# Editing a minibinder against a PemK/MazF family toxin

The target is a type II toxin-antitoxin system PemK/MazF family toxin from Actinomycetota.

Target sequence: MNRGDVYSIILPQNAGHEISGKRFAVILQSDAFLPRSVVIIAPTSQSARPIVLRPQIEIGGDITRVVLDQVRAVSIDRLKDHIGTIEVHEQWAIDDAIRALFGLN

Starting binder: SEFELDPEFQEELLEIAEDILENSPGDLDEKLAEMINEGFRLLLRRLAAGKVSPEAAIVQMEKIIPFFEEILEKYEERNS

Every structure and every change in binding described here is computed, not measured.

## L47K+M61F

Relative to the starting design, would L47K+M61F be expected to raise or lower binding? Raise it, most likely. Binder positions 47, on helix 2, and 61, on helix 3, pack against the target's Phe102 both before and after. Phe61 may offer a good ring-to-ring fit, while lysine can pack with its long carbon stem, but neither edit can be credited alone. Both carry forward into the running best.

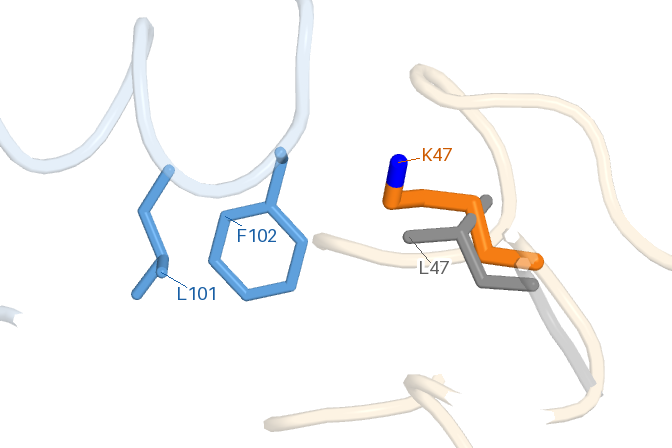
L47K beside the target's Leu101 and Phe102, with the old side chain gray, the new one orange and target residues blue. Here and below, any dashes link polar atoms that lie close in one sampled model; some don't hold up in repeat predictions, and the text doesn't count them.

## L44V

Does L44V give better affinity than the running best has? No, predicted affinity is poorer. The binder's Leu44, on helix 2, also rests on the target's Phe102. Valine makes no lasting contact with the target, presumably because it is too short.

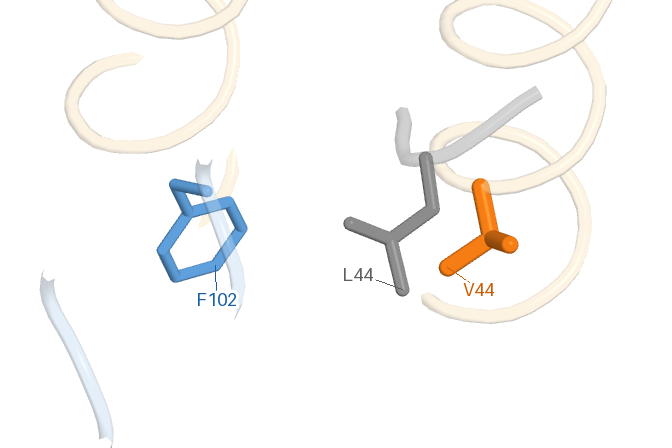
L44V near the target's Phe102.

## A33V

If you tried A33V, what would you anticipate for binding? A large predicted decline. The binder's Ala33, on helix 2, fits against the target's strand residues Val38, Ala73 and Val74. Valine trades Ala73 for Ser75. Farther away, binder Pro54 gains a contact with target Gly103, but binder Glu30 loses its salt bridge to Arg78 and Ala57 leaves Phe102. Extra bulk in a tight spot seems to shift the whole binder.

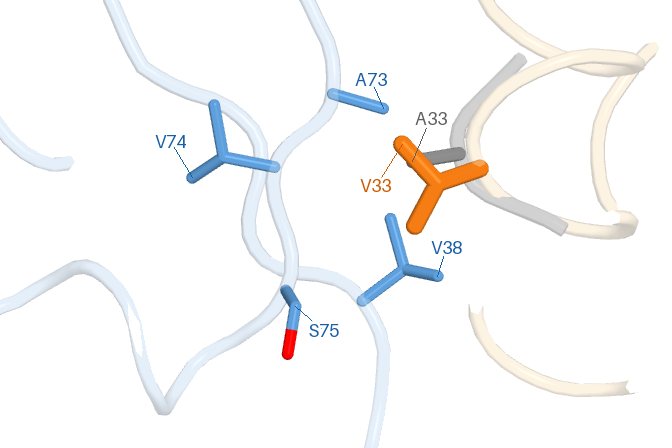
A33V among the target's Val38, Ala73, Val74 and Ser75.

## R41K

Does R41K help, hurt or make no difference? It is predicted to be neutral. The binder's Arg41, on helix 2, forms a salt bridge with Glu18 in a target loop, which lysine only grazes. Binder Asp27 also comes near the like-charged target Asp77. The bridge apparently contributes little, and Arg41 stays.

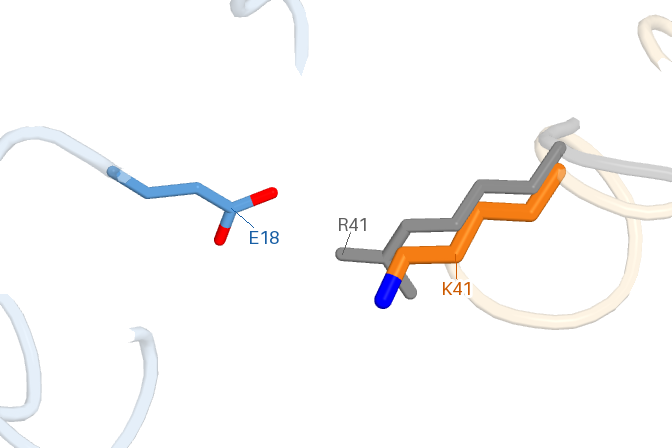
R41K and the target's Glu18.

## I36L+I65V

If I36L+I65V were built, would it beat the running best? Probably not; it is predicted to fall far short. On binder helix 2, Leu36 packs on the target's Ala73 as isoleucine did. On helix 3, Val65 gives up isoleucine's contact with target Ile40 and merely brushes target Asp31. Binder Asp27 again approaches Asp77. Lost hydrophobic packing is a plausible cost, though either edit could be responsible.

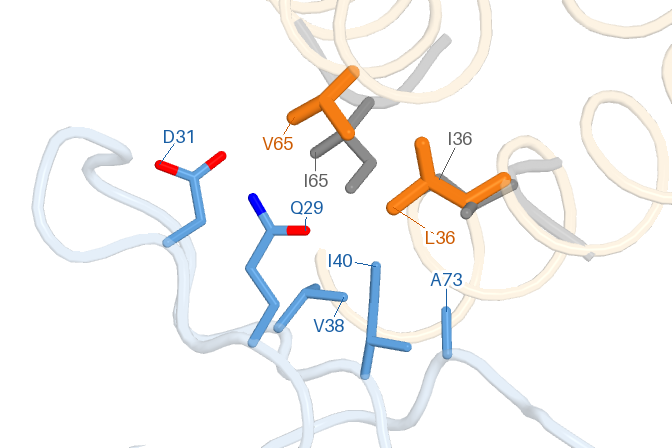
I36L+I65V with the target's Asp31, Val38, Ile40 and Ala73.

## N37M

Would N37M be expected to raise or lower binding? Lower it, most likely, and by a lot. The binder's Asn37, on helix 2, lies against the target's Arg72 and Ala73 and hydrogen-bonds to the Ala73 backbone. Methionine has no amide to make that bond, and the variant has no reliable modelled placement on the target.

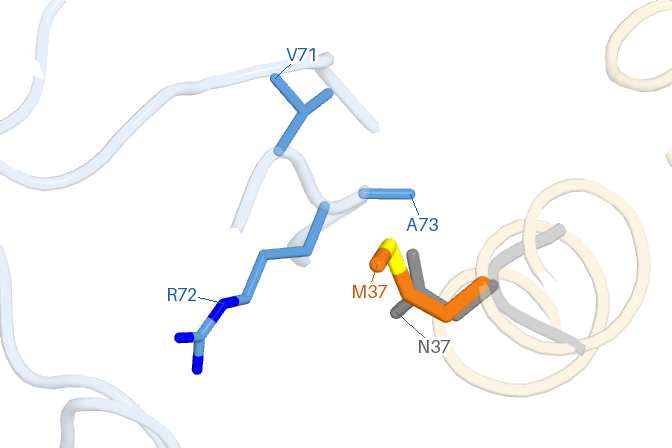
N37M overlaid on the running best, beside the target's Val71, Arg72 and Ala73.

## K47V+I65V

Does K47V+I65V improve affinity? No, computed affinity is poorer. The binder's Val47 hardly reaches the target's Phe102, where lysine packed, and Val65 only skims target Arg36 and Ile40. Both edits shorten a side chain and loosen a contact, so their effects cannot be separated.

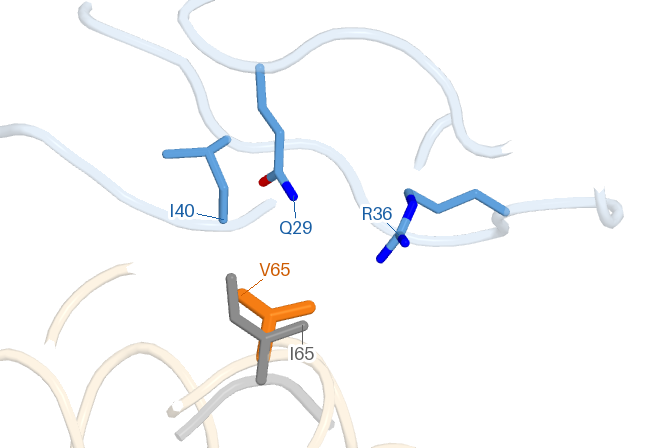
I65V near the target's Gln29, Arg36 and Ile40.

## A33L+F40H

What would you anticipate from A33L+F40H? A steep decline in predicted binding. The variant cannot be placed with confidence, so its contacts are unknown. Leucine probably crowds the space that binder Ala33 fills against target Val38, Ala73 and Val74, as valine seemed to. Histidine also puts a more polar ring where binder Phe40, on helix 2, covers the target's Ile40. Either could matter.

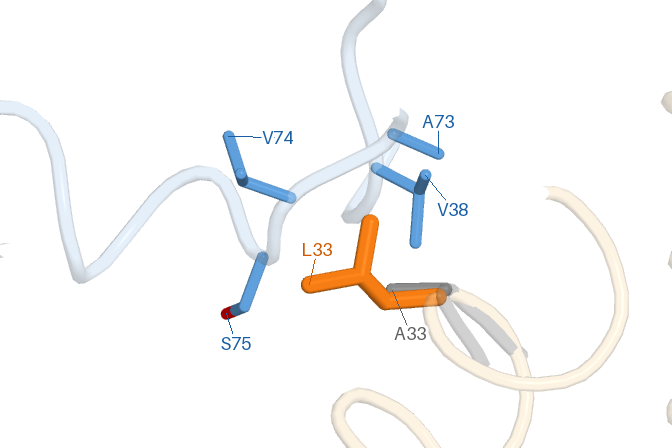
A33L overlaid on the running best, among the target's Val38, Ala73, Val74 and Ser75.

## N37Q

Is N37Q helpful, harmful or neutral? Very harmful, by prediction. Glutamine keeps the amide of the binder's Asn37 and adds just one carbon, yet no dependable binding arrangement emerges. The hydrogen bond to the target's Ala73 backbone probably needs the right reach as well as the right chemistry.

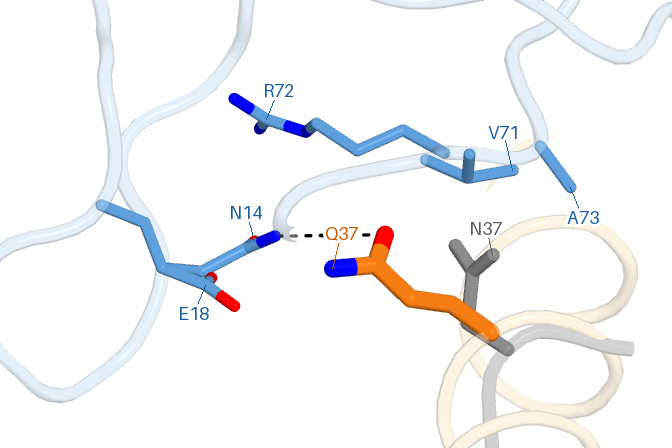
N37Q with the target's Glu18, Val71, Arg72 and Ala73.

## D29N+N37V

Would a D29N+N37V variant outdo the running best? Probably not; the prediction puts it far behind, with its position on the target uncertain. Replacing the binder's Asp29, on helix 2, removes a negative charge near the target's Asp77, which could ease repulsion. But valine's side chain cannot make Asn37's bond to target Ala73. The earlier single edits at 37 make that the likelier cause.

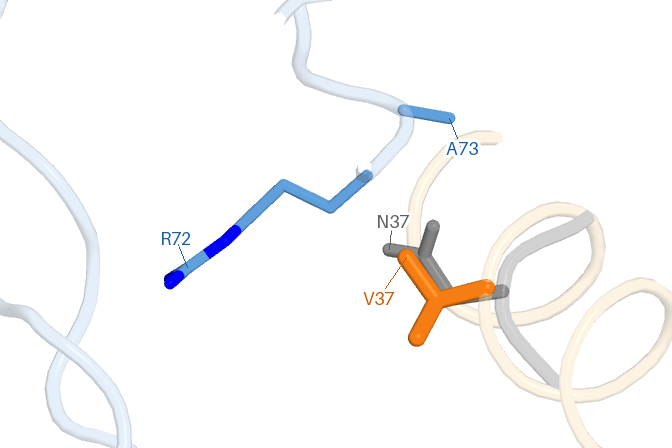
N37V overlaid on the running best, next to the target's Arg72 and Ala73.

## N37K+K47M

Should N37K+K47M raise or lower binding? Most likely it lowers it sharply, and the model finds no trustworthy fit. Lysine swaps the binder's short amide for a long, positive side chain beside the target's Arg72. Methionine could in principle pack on target Phe102 as Lys47 does, but this pair cannot tell us.

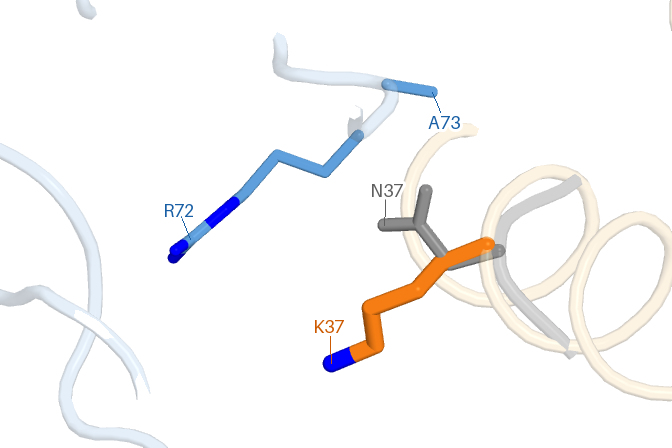
N37K overlaid on the running best, next to the target's Arg72 and Ala73.

## D29E

Does D29E bring better affinity? No, it is expected to be poorer. The binder's longer Glu29 packs on the target's Ser37 and hydrogen-bonds to Ser75, while remaining near negatively charged Asp77, as aspartate was. The added contacts do not explain the decline.

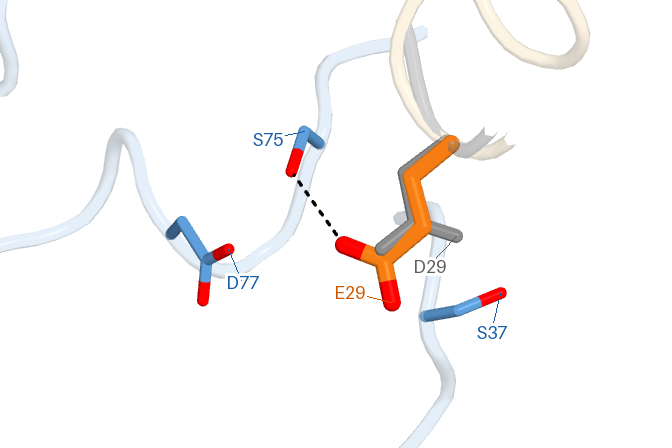
D29E with the target's Ser37, Ser75 and Asp77.

## L32V

What might you anticipate from L32V? A decline in modelled binding. The binder's Leu32, on helix 2, packs on the target's Val38. Valine keeps that contact and adds target Arg36, so no lost partner accounts for the result. Leucine may simply fill the space better, and it generally suits a helix better too.

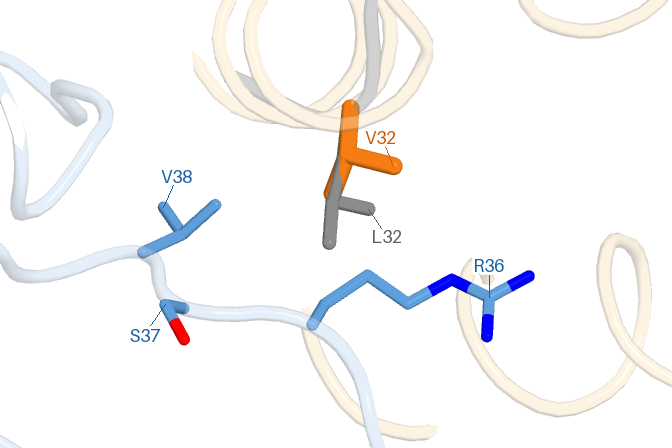
L32V beside the target's Arg36, Ser37 and Val38.

## N37F+P54F

Does N37F+P54F help, hurt or change nothing? It is predicted to hurt badly, leaving no convincing placement. One bulky ring replaces binder Asn37 and its bond to the target's Ala73. The other replaces binder Pro54, which meets target Leu104 from helix 3. Given the other results at 37, this says little about Phe54 itself.

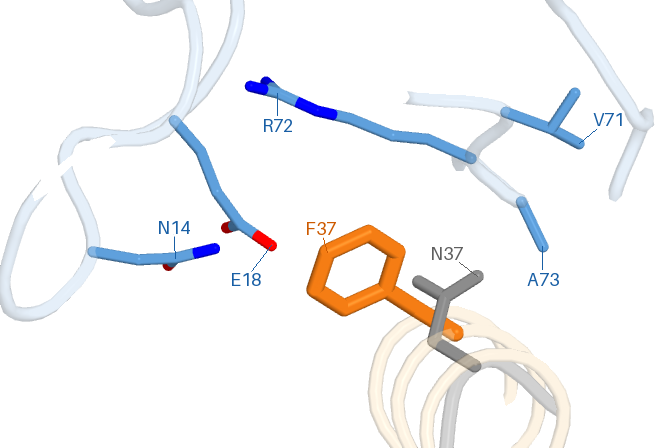
N37F with the target's Glu18, Val71, Arg72 and Ala73.

## K47E+E69K

If built, would K47E+E69K bind better than the running best? Probably not; it should fall well short, and its modelled position is unreliable. Glutamate puts a negative charge where binder Lys47 packs on target Phe102. Binder Glu69, on helix 3, has no stable target contact in the running best, but it pairs with the target's Arg36 in the starting design, so lysine might be repelled there. Either charge reversal could contribute.

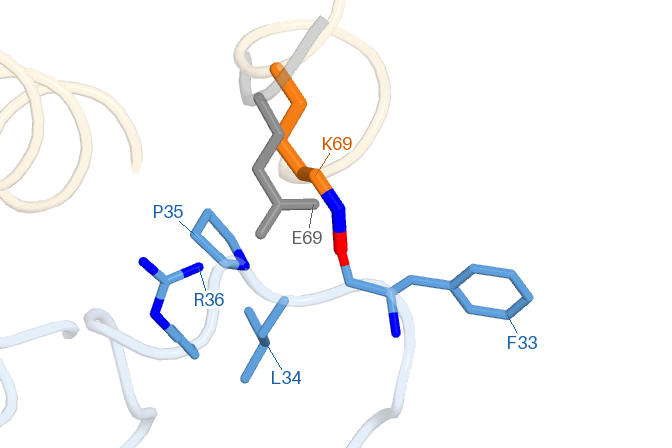
E69K near the target's Phe33, Leu34, Pro35 and Arg36.

## K47D

Would you expect K47D to raise or lower binding? Most likely it lowers it, by a wide margin. Where the binder's Lys47 packs on the target's Phe102, aspartate makes only glancing contact with Leu101 and Phe102. A short, negative side chain appears ill suited to this hydrophobic patch, in line with the pairs containing short Val47 or negative Glu47.

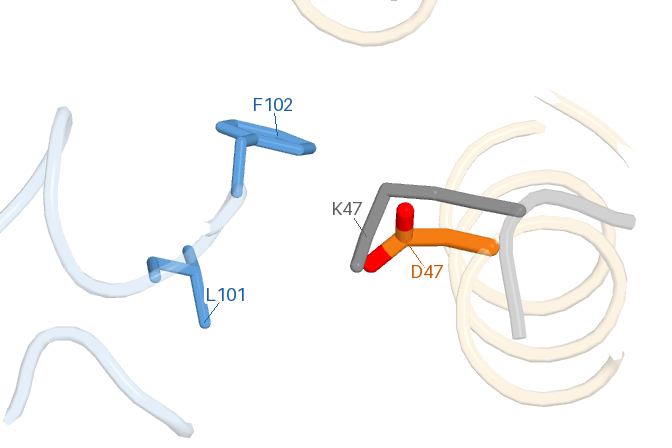
K47D beside the target's Leu101 and Phe102.

## I58M

Does I58M give better affinity than the running best has? Yes, predicted affinity is better. Binder position 58, on helix 3, packs against the target's Phe102 and Leu104 with either side chain. Since the partners are unchanged, the reason is uncertain, though flexible, unbranched methionine may settle between them more closely. The edit is kept.

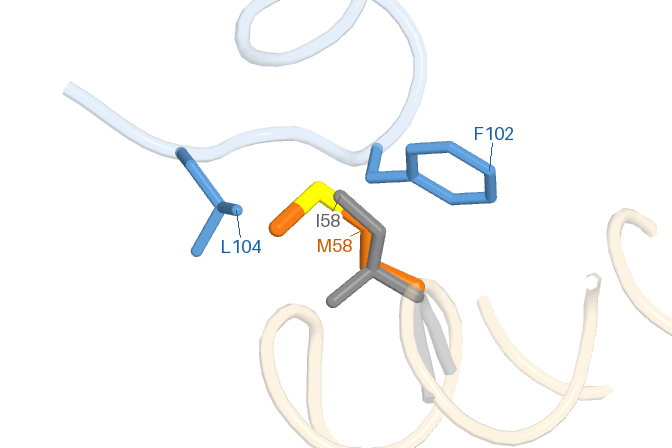
I58M with the target's Phe102 and Leu104.

## What this target wants

The best design overall is L47K+I58M+M61F. It is predicted to bind far better than the starting design, with a confidently modelled interface.

Final binder: SEFELDPEFQEELLEIAEDILENSPGDLDEKLAEMINEGFRLLLRRKAAGKVSPEAAMVQFEKIIPFFEEILEKYEERNS

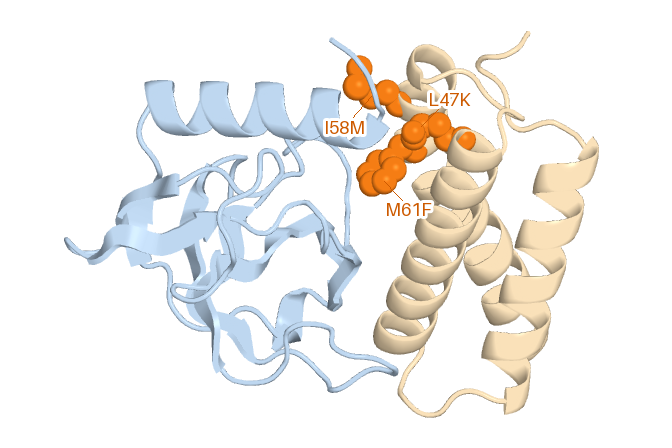
The final complex, with the target pale blue, the binder pale orange and the side chains that differ from the start as orange spheres.

Along the target's strands, the predictions favor a precise fit: a small alanine at binder position 33, and asparagine at 37 to bond with the target's Ala73 backbone. Every variant that changes either fares far worse. Beside them, binder Leu32 is preferred to valine against target Val38. Binder Ile36, Phe40 and Ile65 cover target Ala73 and Ile40, although the case for keeping them rests on paired edits.

Around the target's Phe102 and Leu104, the predictions favor side chains with reach and nonpolar surface: the binder's Leu44, Met58 and, as a pair, Lys47 and Phe61. They argue against shortening 44 or putting aspartate at 47.

The final model has salt bridges from binder Glu30, Arg41 and Glu69 to target Arg78, Glu18 and Arg36, respectively, though weakening the one at 41 makes little predicted difference. At binder position 29, the predictions favor aspartate over glutamate, even though glutamate adds contacts.